Q: The target is a predicted bacterial lactoylglutathione lyase: MQLGAFSISLSVKDLKASQSFYEALGFITMGDYSDQGWMMLKNGDTIIGLFKGMFEGNMLTFNPGWDQNAQNLDDFDDVRVIQNHLKKAGIELSEEADPDSKGPAHITLKDPDGNVILIDQHRS

The starting antibody Fv, numbered sequentially along each of its heavy (HC) and light (LC) chains, is: VH: QVQLVQSGAEVKKPGASVKVSCKAFGYSSVMAFMHWVRQAPGQGLEWVGWIFFFNGKTNYAQKFQGRVTMTRDTSISTAYMELSRLRSDDTAVYYCARLDFGNPDSEIWGQGTMVTVSS VL: DIQMTQSPSSVSASVGDRVTIACRASESIDSALNWYQQRPGKAPQLLIYAASKLQSGVPSRFSGSGSGTDFTLTINSLQPEDFATYYCQQSYESPATFGGGTKLEIK

This is the structural model for those sequences.
Amino acid sequence: MQLGAFSISLSVKDLKASQSFYEALGFITMGDYSDQGWMMLKNGDTIIGLFKGMFEGNMLTFNPGWDQNAQNLDDFDDVRVIQNHLKKAGIELSEEADPDSKGPAHITLKDPDGNVILIDQHRS
Amino acid sequence: QVQLVQSGAEVKKPGASVKVSCKAFGYSSVMAFMHWVRQAPGQGLEWVGWIFFFNGKTNYAQKFQGRVTMTRDTSISTAYMELSRLRSDDTAVYYCARLDFGNPDSEIWGQGTMVTVSS
Amino acid sequence: DIQMTQSPSSVSASVGDRVTIACRASESIDSALNWYQQRPGKAPQLLIYAASKLQSGVPSRFSGSGSGTDFTLTINSLQPEDFATYYCQQSYESPATFGGGTKLEIK
Repeated sequence: MQLGAFSISLSVKDLKASQSFYEALGFITMGDYSDQGWMMLKNGDTIIGLFKGMFEGNMLTFNPGWDQNAQNLDDFDDVRVIQNHLKKAGIELSEEADPDSKGPAHITLKDPDGNVILIDQHRS
Repeated sequence: QVQLVQSGAEVKKPGASVKVSCKAFGYSSVMAFMHWVRQAPGQGLEWVGWIFFFNGKTNYAQKFQGRVTMTRDTSISTAYMELSRLRSDDTAVYYCARLDFGNPDSEIWGQGTMVTVSS
Repeated sequence: DIQMTQSPSSVSASVGDRVTIACRASESIDSALNWYQQRPGKAPQLLIYAASKLQSGVPSRFSGSGSGTDFTLTINSLQPEDFATYYCQQSYESPATFGGGTKLEIK
């Protein structure tokens, strides 16, 4: 089962302070949307999103059908297929995709420790 | 081929409510803001507020606080703006505009919804 | 609220002219200033964000400058399709406020 591109979404209090910290770790700012309260940083294949005032806690974000450069994969597991496998494994989802829908959709869940996982498909 | 399609024009009497919808086609990311902006006839642009699709968090301009309610349905990629206790000076075209993290360099606007408030 | 003052409110110019539109914020907004173009009967479209960065697909004859409180939109070599109303908007704090607009008319 392939989940696609991965990033971590960090809830931060001060975007500029956090940006400076991760730039010192060798991250490059890929998108500065600080006027909207967020930005994207990259170090090699590692992607971090910084978000101020939008949610509490941190979350793991996956994008089915994309590689780490946001390029479409030739073959991928649709989020509704992923949903079915998780439900058959007895995993409860927080938000579900409509199984009769096609194209972009998302699901959310929590791991056993309450860490939020977002699986957000942007393509068909 | 990303676009926002808004509900059709509305004619309302003073004291009524109106609910305008804005549906996104071509993608459905929940990491997105939907902004609402209005424009009275012959006037400039006025920001009403935003809703964050992921968790439904809202932020309203003080002028509209207590009269506006923004909601969303992530399963159909649709945002709604409801304005209550309408008065004649609420007559305007209401626009939605979307910014999302999956396409951060592209701000997309709906076609606008004319709301006319008259007796 | 941060108030945005645009000048002039209207301008008439000829194709090929250089046009400059000013926007002043009531307090410092660093570089959090957007410029929008609105053609008659159409929704606004983003031209410039962060004071000076061109939105994808915007012609290079458009440029923005300024920081703090004073900002400028410049159109070099005006084209017929540039007939529109132009708005500045601060995105520094809520509520996001717009300037009053500048109507650009072609002579």

A: Every structure and outcome here is a computed prediction, with nothing measured in a lab.

Q: What happens with HC F33→Y and HC P104→Q?

A: HC F33 rests against target M54, and HC P104 against target Y33 and W38. The mutant is expected to be a weaker binder than the start. It cannot be placed reliably on the target, so contacts offer no explanation.

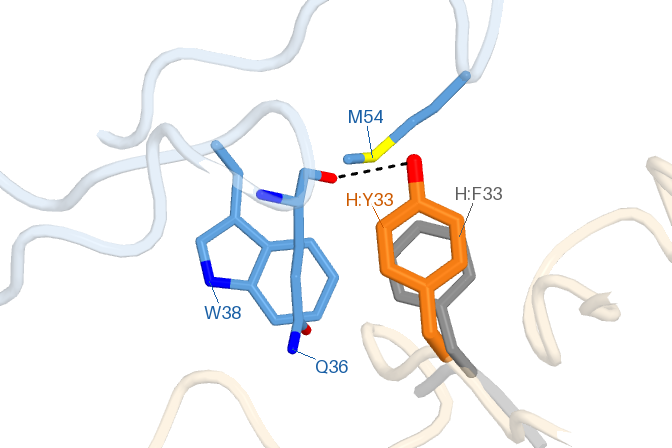
HC F33→Y, with the old side chain gray, the new one orange, and target Q36, W38 and M54 blue. Throughout, dashed lines are the polar contacts of just the one model drawn; some don't hold up in repeat predictions, and the text doesn't count them.

Q: How about HC S29→N with HC F52→M?

A: The serine hydrogen-bonds to target D120, while the phenylalanine lies against target M54. A weaker binder is predicted, with no dependable pose. Disturbing either the short polar link or the aromatic packing could be responsible.

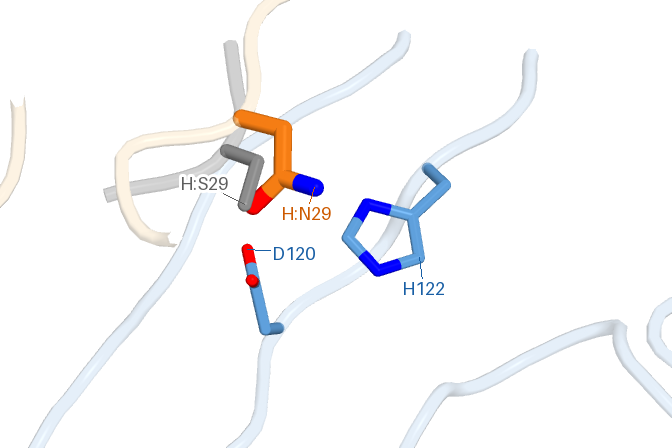
HC S29→N beside target D120 and H122.

Q: And HC S28→R with LC S91→H?

A: HC S28 touches target P104, and LC S91 grazes target D35. This mutant is also expected to bind more weakly. The histidine meets target D35, but the arginine hardly reaches target P104, and HC P104 loses target W38. One or both sites may prefer a small residue.

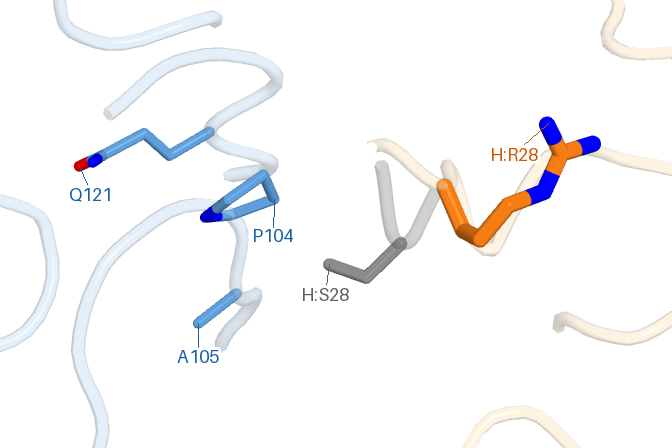
HC S28→R near target P104, A105 and Q121.

Q: What do HC S28→F and HC S29→L do together?

A: These serines supply the contact with target P104 and the hydrogen bond to target D120. The prediction is a far weaker binder, without a trustworthy pose. Both replacements are bulkier and neither side chain can form that bond, which plausibly contributes.

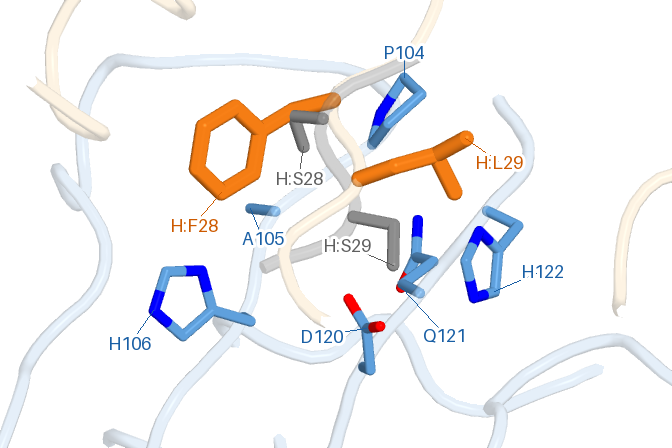
HC S28→F and HC S29→L among target P104, H106, D120 and H122.

Q: What about HC V30→I with HC G102→F?

A: The valine sits against target H106 and L118, and the glycine, in CDR-H3, only brushes target W66 and H122. Expected binding is about unchanged, so the start remains the parent. The pose shifts, and the new ring reaches target A5, I47, W66 and A70. The isoleucine keeps the valine's partners and adds a backbone hydrogen bond to target D120. Extra contacts alone do not assure a gain.

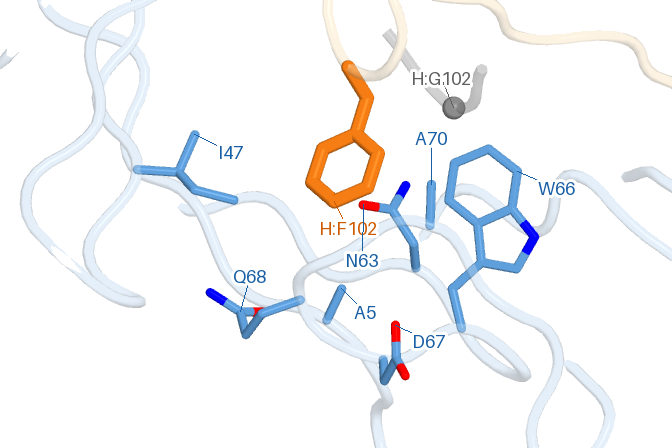
HC G102→F near target A5, I47, W66 and A70, with the old binder overlaid on the new pose.

Q: And HC G102→F alone?

A: Replacing only that loosely touching glycine is expected to give a stronger binder, which becomes the parent. The ring settles against target I47 and W66, and in the shifted pose the CDR-H1 backbone hydrogen-bonds to target D120 and H122. Covering this hydrophobic patch probably helps, and HC V30→I appears to cancel the benefit in the double mutant.

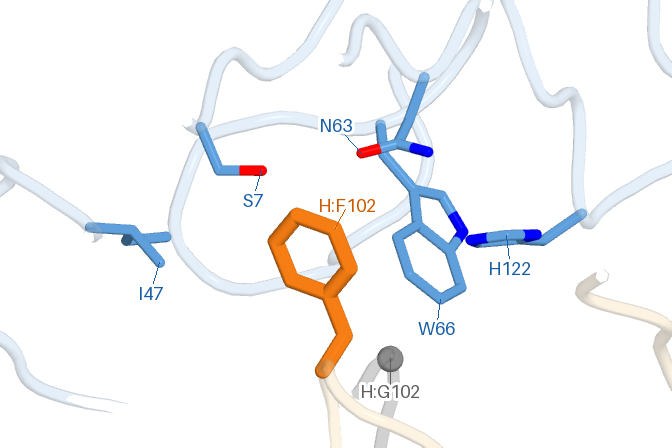
HC G102→F near target S7, I47 and W66, with the old binder overlaid on the new pose.

Q: What comes of HC P104→Q with LC K53→R?

A: The proline now contacts target G31 and M40, with a backbone hydrogen bond to target Y33. The lysine, in CDR-L2, has no lasting partner. The mutant is predicted to be a stronger binder, and both substitutions carry forward. The glutamine lies against target W38 and M40, while the arginine touches target M30 and hydrogen-bonds to the backbone of target T29, possibly adding an anchor. This casts suspicion on HC F33→Y in the first mutant, although the parent differs.

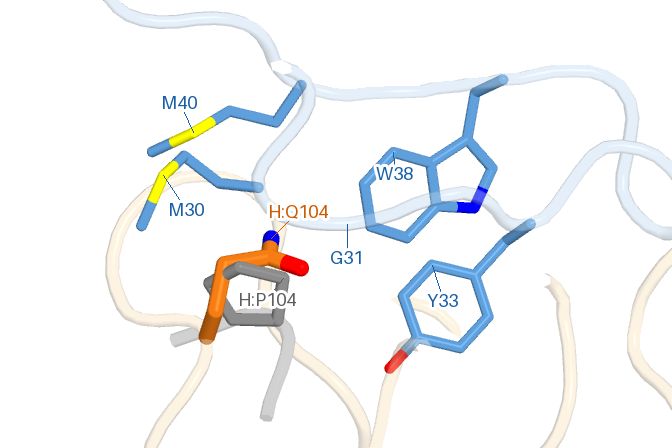
HC P104→Q among target G31, Y33, W38 and M40.

Q: How does HC N103→D with LC E93→D fare?

A: The asparagine contacts target W66 and A70, and the glutamate skims target D35. A stronger binder is expected, making this the parent. Both aspartates retain those contacts, and HC Q104 gains a hydrogen bond to the backbone of target G31. CDR-H3 may sit more favorably, but the contacts say little about which substitution matters.

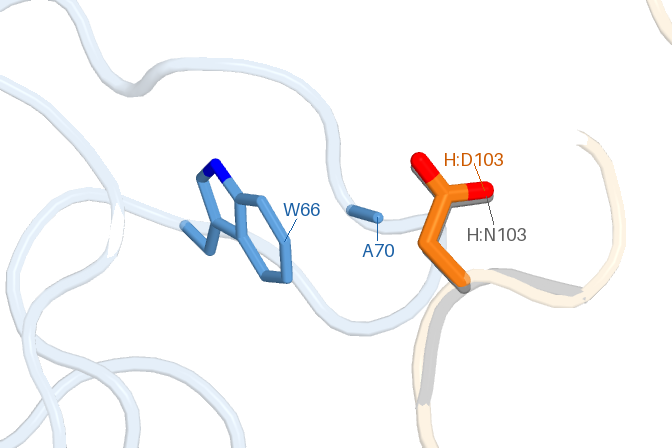
HC N103→D beside target W66 and A70.

Q: What about HC F101→Y with LC A96→S?

A: HC F101 nestles among target W38, M40, I47, G49 and F51, while LC A96 scarcely meets target D35. The mutant is expected to be a weaker binder. Yet the tyrosine hydrogen-bonds to the backbone of target G49, and the serine to target D35. Contact with target I47 is lost, and the new bonds may not repay the cost of stripping water from the hydroxyls.

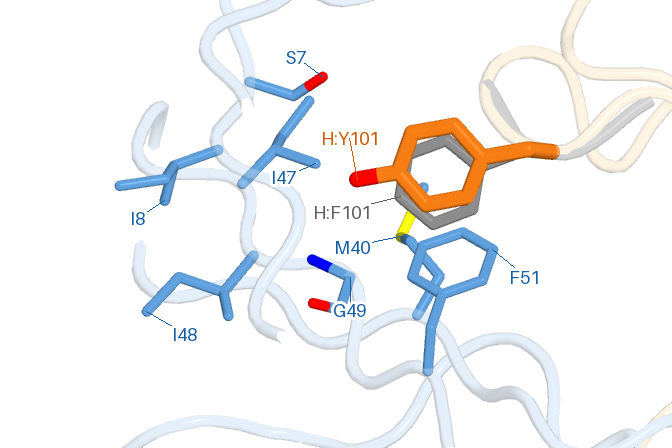
HC F101→Y among target S7, M40, I47, G49 and F51.

Q: And LC R53→S with LC S91→Y?

A: The arginine holds target T29 and M30. LC S91, in CDR-L3, now touches target Y33 and hydrogen-bonds to the backbone of target D32, S34 and D35, partly through its own backbone. Predicted binding is much weaker. LC S53 finds no stable partner, LC Y91 keeps only target Y33, and LC Y92 loses target K16 and D35. The bulky ring probably disrupts the backbone pairing, though losing the arginine may also count.

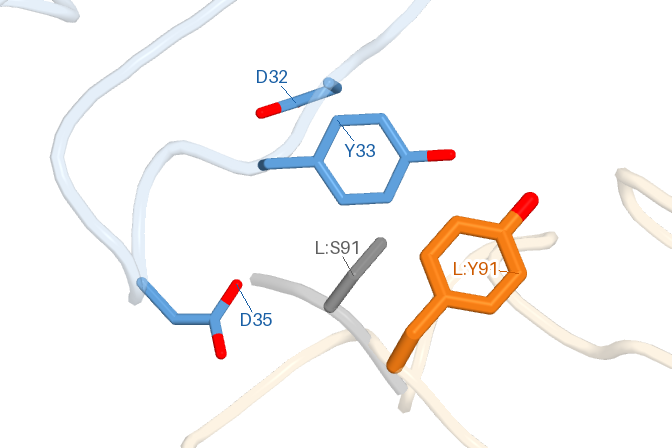
LC S91→Y beside target D32, Y33 and D35.

Q: What follows from LC Q90→K and LC A96→K?

A: Both original residues lie at the fringe of target D35. This mutant is expected to be a far weaker binder. LC K96 touches that aspartate without a salt bridge, LC K90 makes no consistent contact, and HC W50 and HC L99 lose target M54 and W38, respectively. Long, charged side chains may crowd this region despite the nearby acid.

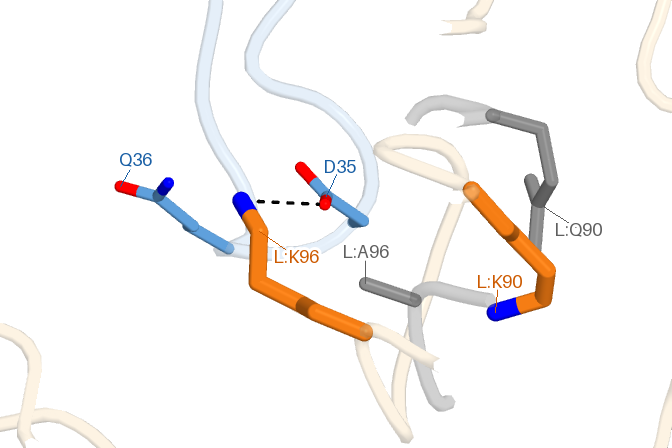
LC A96→K and LC Q90→K near target D35 and Q36.

Q: How about HC F52→W with LC R53→K?

A: HC F52 leans on target M54, and LC R53 engages target T29 and M30. The predicted strength is similar, and the parent stays. The tryptophan spreads across target F51, M54 and F55, but the lysine lacks the bond to target T29, and HC S29 loses its bonds to target D120 and H122. Gains and losses may balance.

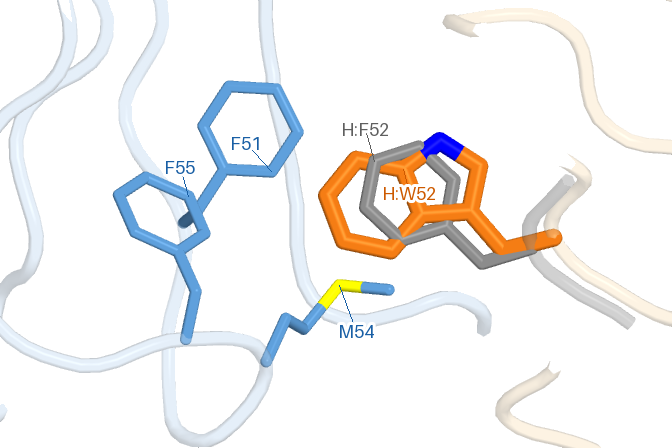
HC F52→W beside target F51, M54 and F55.

Q: What does HC V30→I do with LC Y49→Q?

A: The valine contacts target H106 and L118, its backbone bonding to target D120. The framework tyrosine lightly touches target M30 and Y33. The mutant is expected to bind about as well as the parent and is not kept. The isoleucine adds packing against target D120 and the glutamine hydrogen-bonds to target Y33, but the bond between HC S29 and target D120 disappears. Again, isoleucine brings no evident advantage.

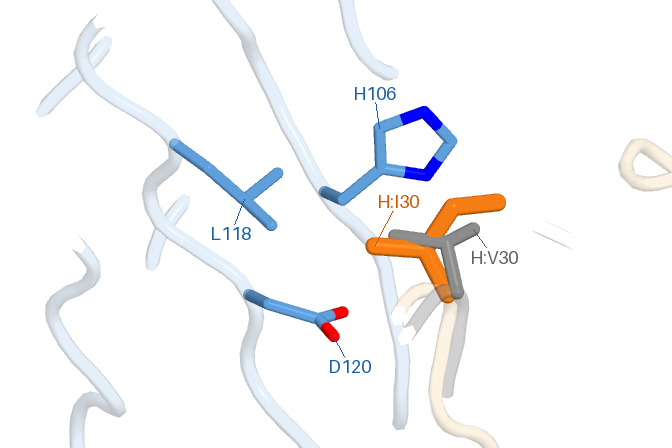
HC V30→I beside target H106, L118 and D120.

Q: And HC W50→T with HC K57→Y?

A: In CDR-H2, the tryptophan contacts target Q36 and M54. The lysine touches target G53 and M54, hydrogen-bonding to that glycine's backbone. The prediction is a stronger binder, and both substitutions are kept. HC T50 and HC N59 now hydrogen-bond to target Q36, replacing a bond from HC H35, while the tyrosine covers target G53 and M54. Threonine may leave room for a better polar network, though the ring could equally contribute.

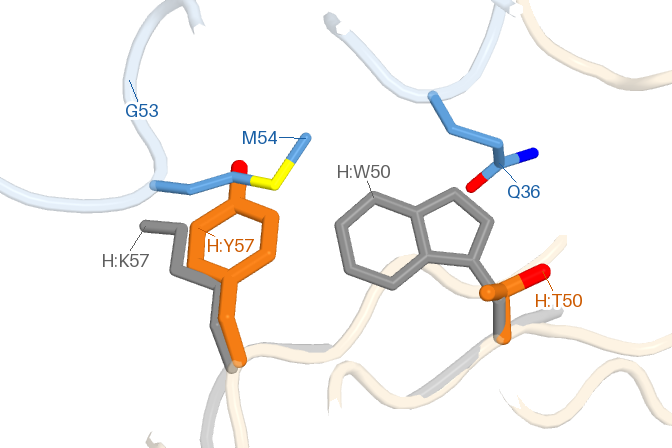
HC K57→Y and HC W50→T near target Q36, G53 and M54.

Q: What happens with HC F33→P and HC F102→H?

A: HC F33 now contacts target W38, F51 and M54, and HC F102 fills a patch including target A5, I47, W66 and A70. A much weaker binder is expected, with no reliable placement. Proline removes a ring and may distort CDR-H1, while histidine may be too polar for its patch.

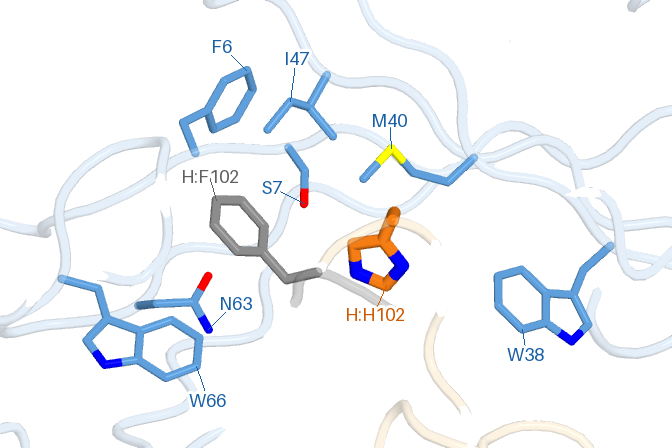
HC F102→H near target S7, I47 and W66, with the mutant overlaid on the parent's pose.

Q: How about HC F101→M with HC Q104→I?

A: Both old residues contact target W38 and M40. The ring also reaches target I47, G49 and F51, and the glutamine bonds to the backbone of target G31. The mutant is predicted to be a weaker binder. Methionine misses target I47, and isoleucine gains target M30 but forfeits the hydrogen bond, suggesting that hydrophobicity alone is not enough.

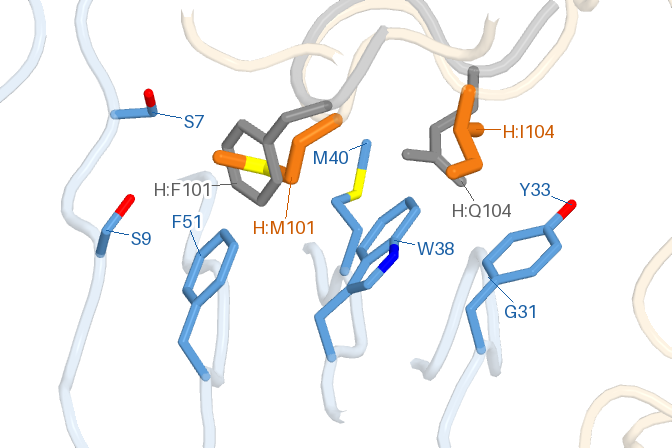
HC F101→M and HC Q104→I among target G31, W38, M40 and F51.

Q: Which design is best overall?

A: It combines HC W50→T, K57→Y, G102→F, N103→D and P104→Q with LC K53→R and E93→D. It is expected to be a far stronger binder than the start, with a confidently modelled interface. Its sequence is: VH: QVQLVQSGAEVKKPGASVKVSCKAFGYSSVMAFMHWVRQAPGQGLEWVGTIFFFNGYTNYAQKFQGRVTMTRDTSISTAYMELSRLRSDDTAVYYCARLDFFDQDSEIWGQGTMVTVSS VL: DIQMTQSPSSVSASVGDRVTIACRASESIDSALNWYQQRPGKAPQLLIYAASRLQSGVPSRFSGSGSGTDFTLTINSLQPEDFATYYCQQSYDSPATFGGGTKLEIK

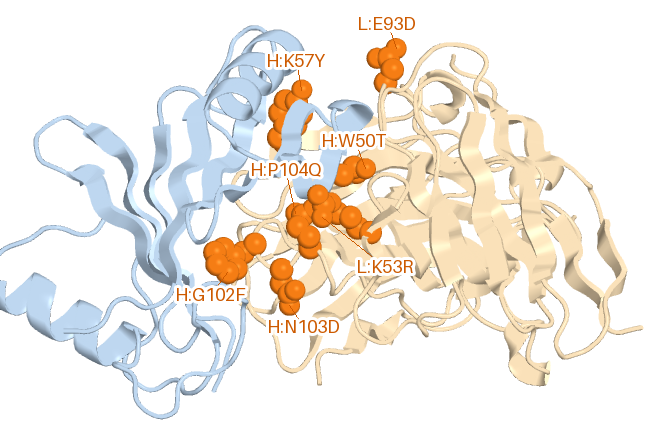
The whole final complex, with the target pale blue, the binder pale orange, and side chains differing from the start as orange spheres.

Q: What does this target want from a binder?

A: The predictions favor phenylalanines at HC 101, facing target W38, M40 and F51, and HC 102, facing target I47 and W66. Only HC G102→F shows its benefit in isolation. HC V30, M31, F33, F52, F54 and Y57 extend the packing across target M54, M59 and L118.

Around that core, they favor compact hydrogen-bonding residues: HC S29 at target D120, HC T50 at target Q36, and LC S91 along target D32 to D35. The longer HC Q104 and LC R53 reach the target's backbone at G31 and T29.

Judging from paired substitutions, they disfavor bulk at HC 28, HC 29 and LC 91, lysines at LC 90 and 96, and trading the phenylalanines at HC 33, 101 or 102 for more polar or nonaromatic residues.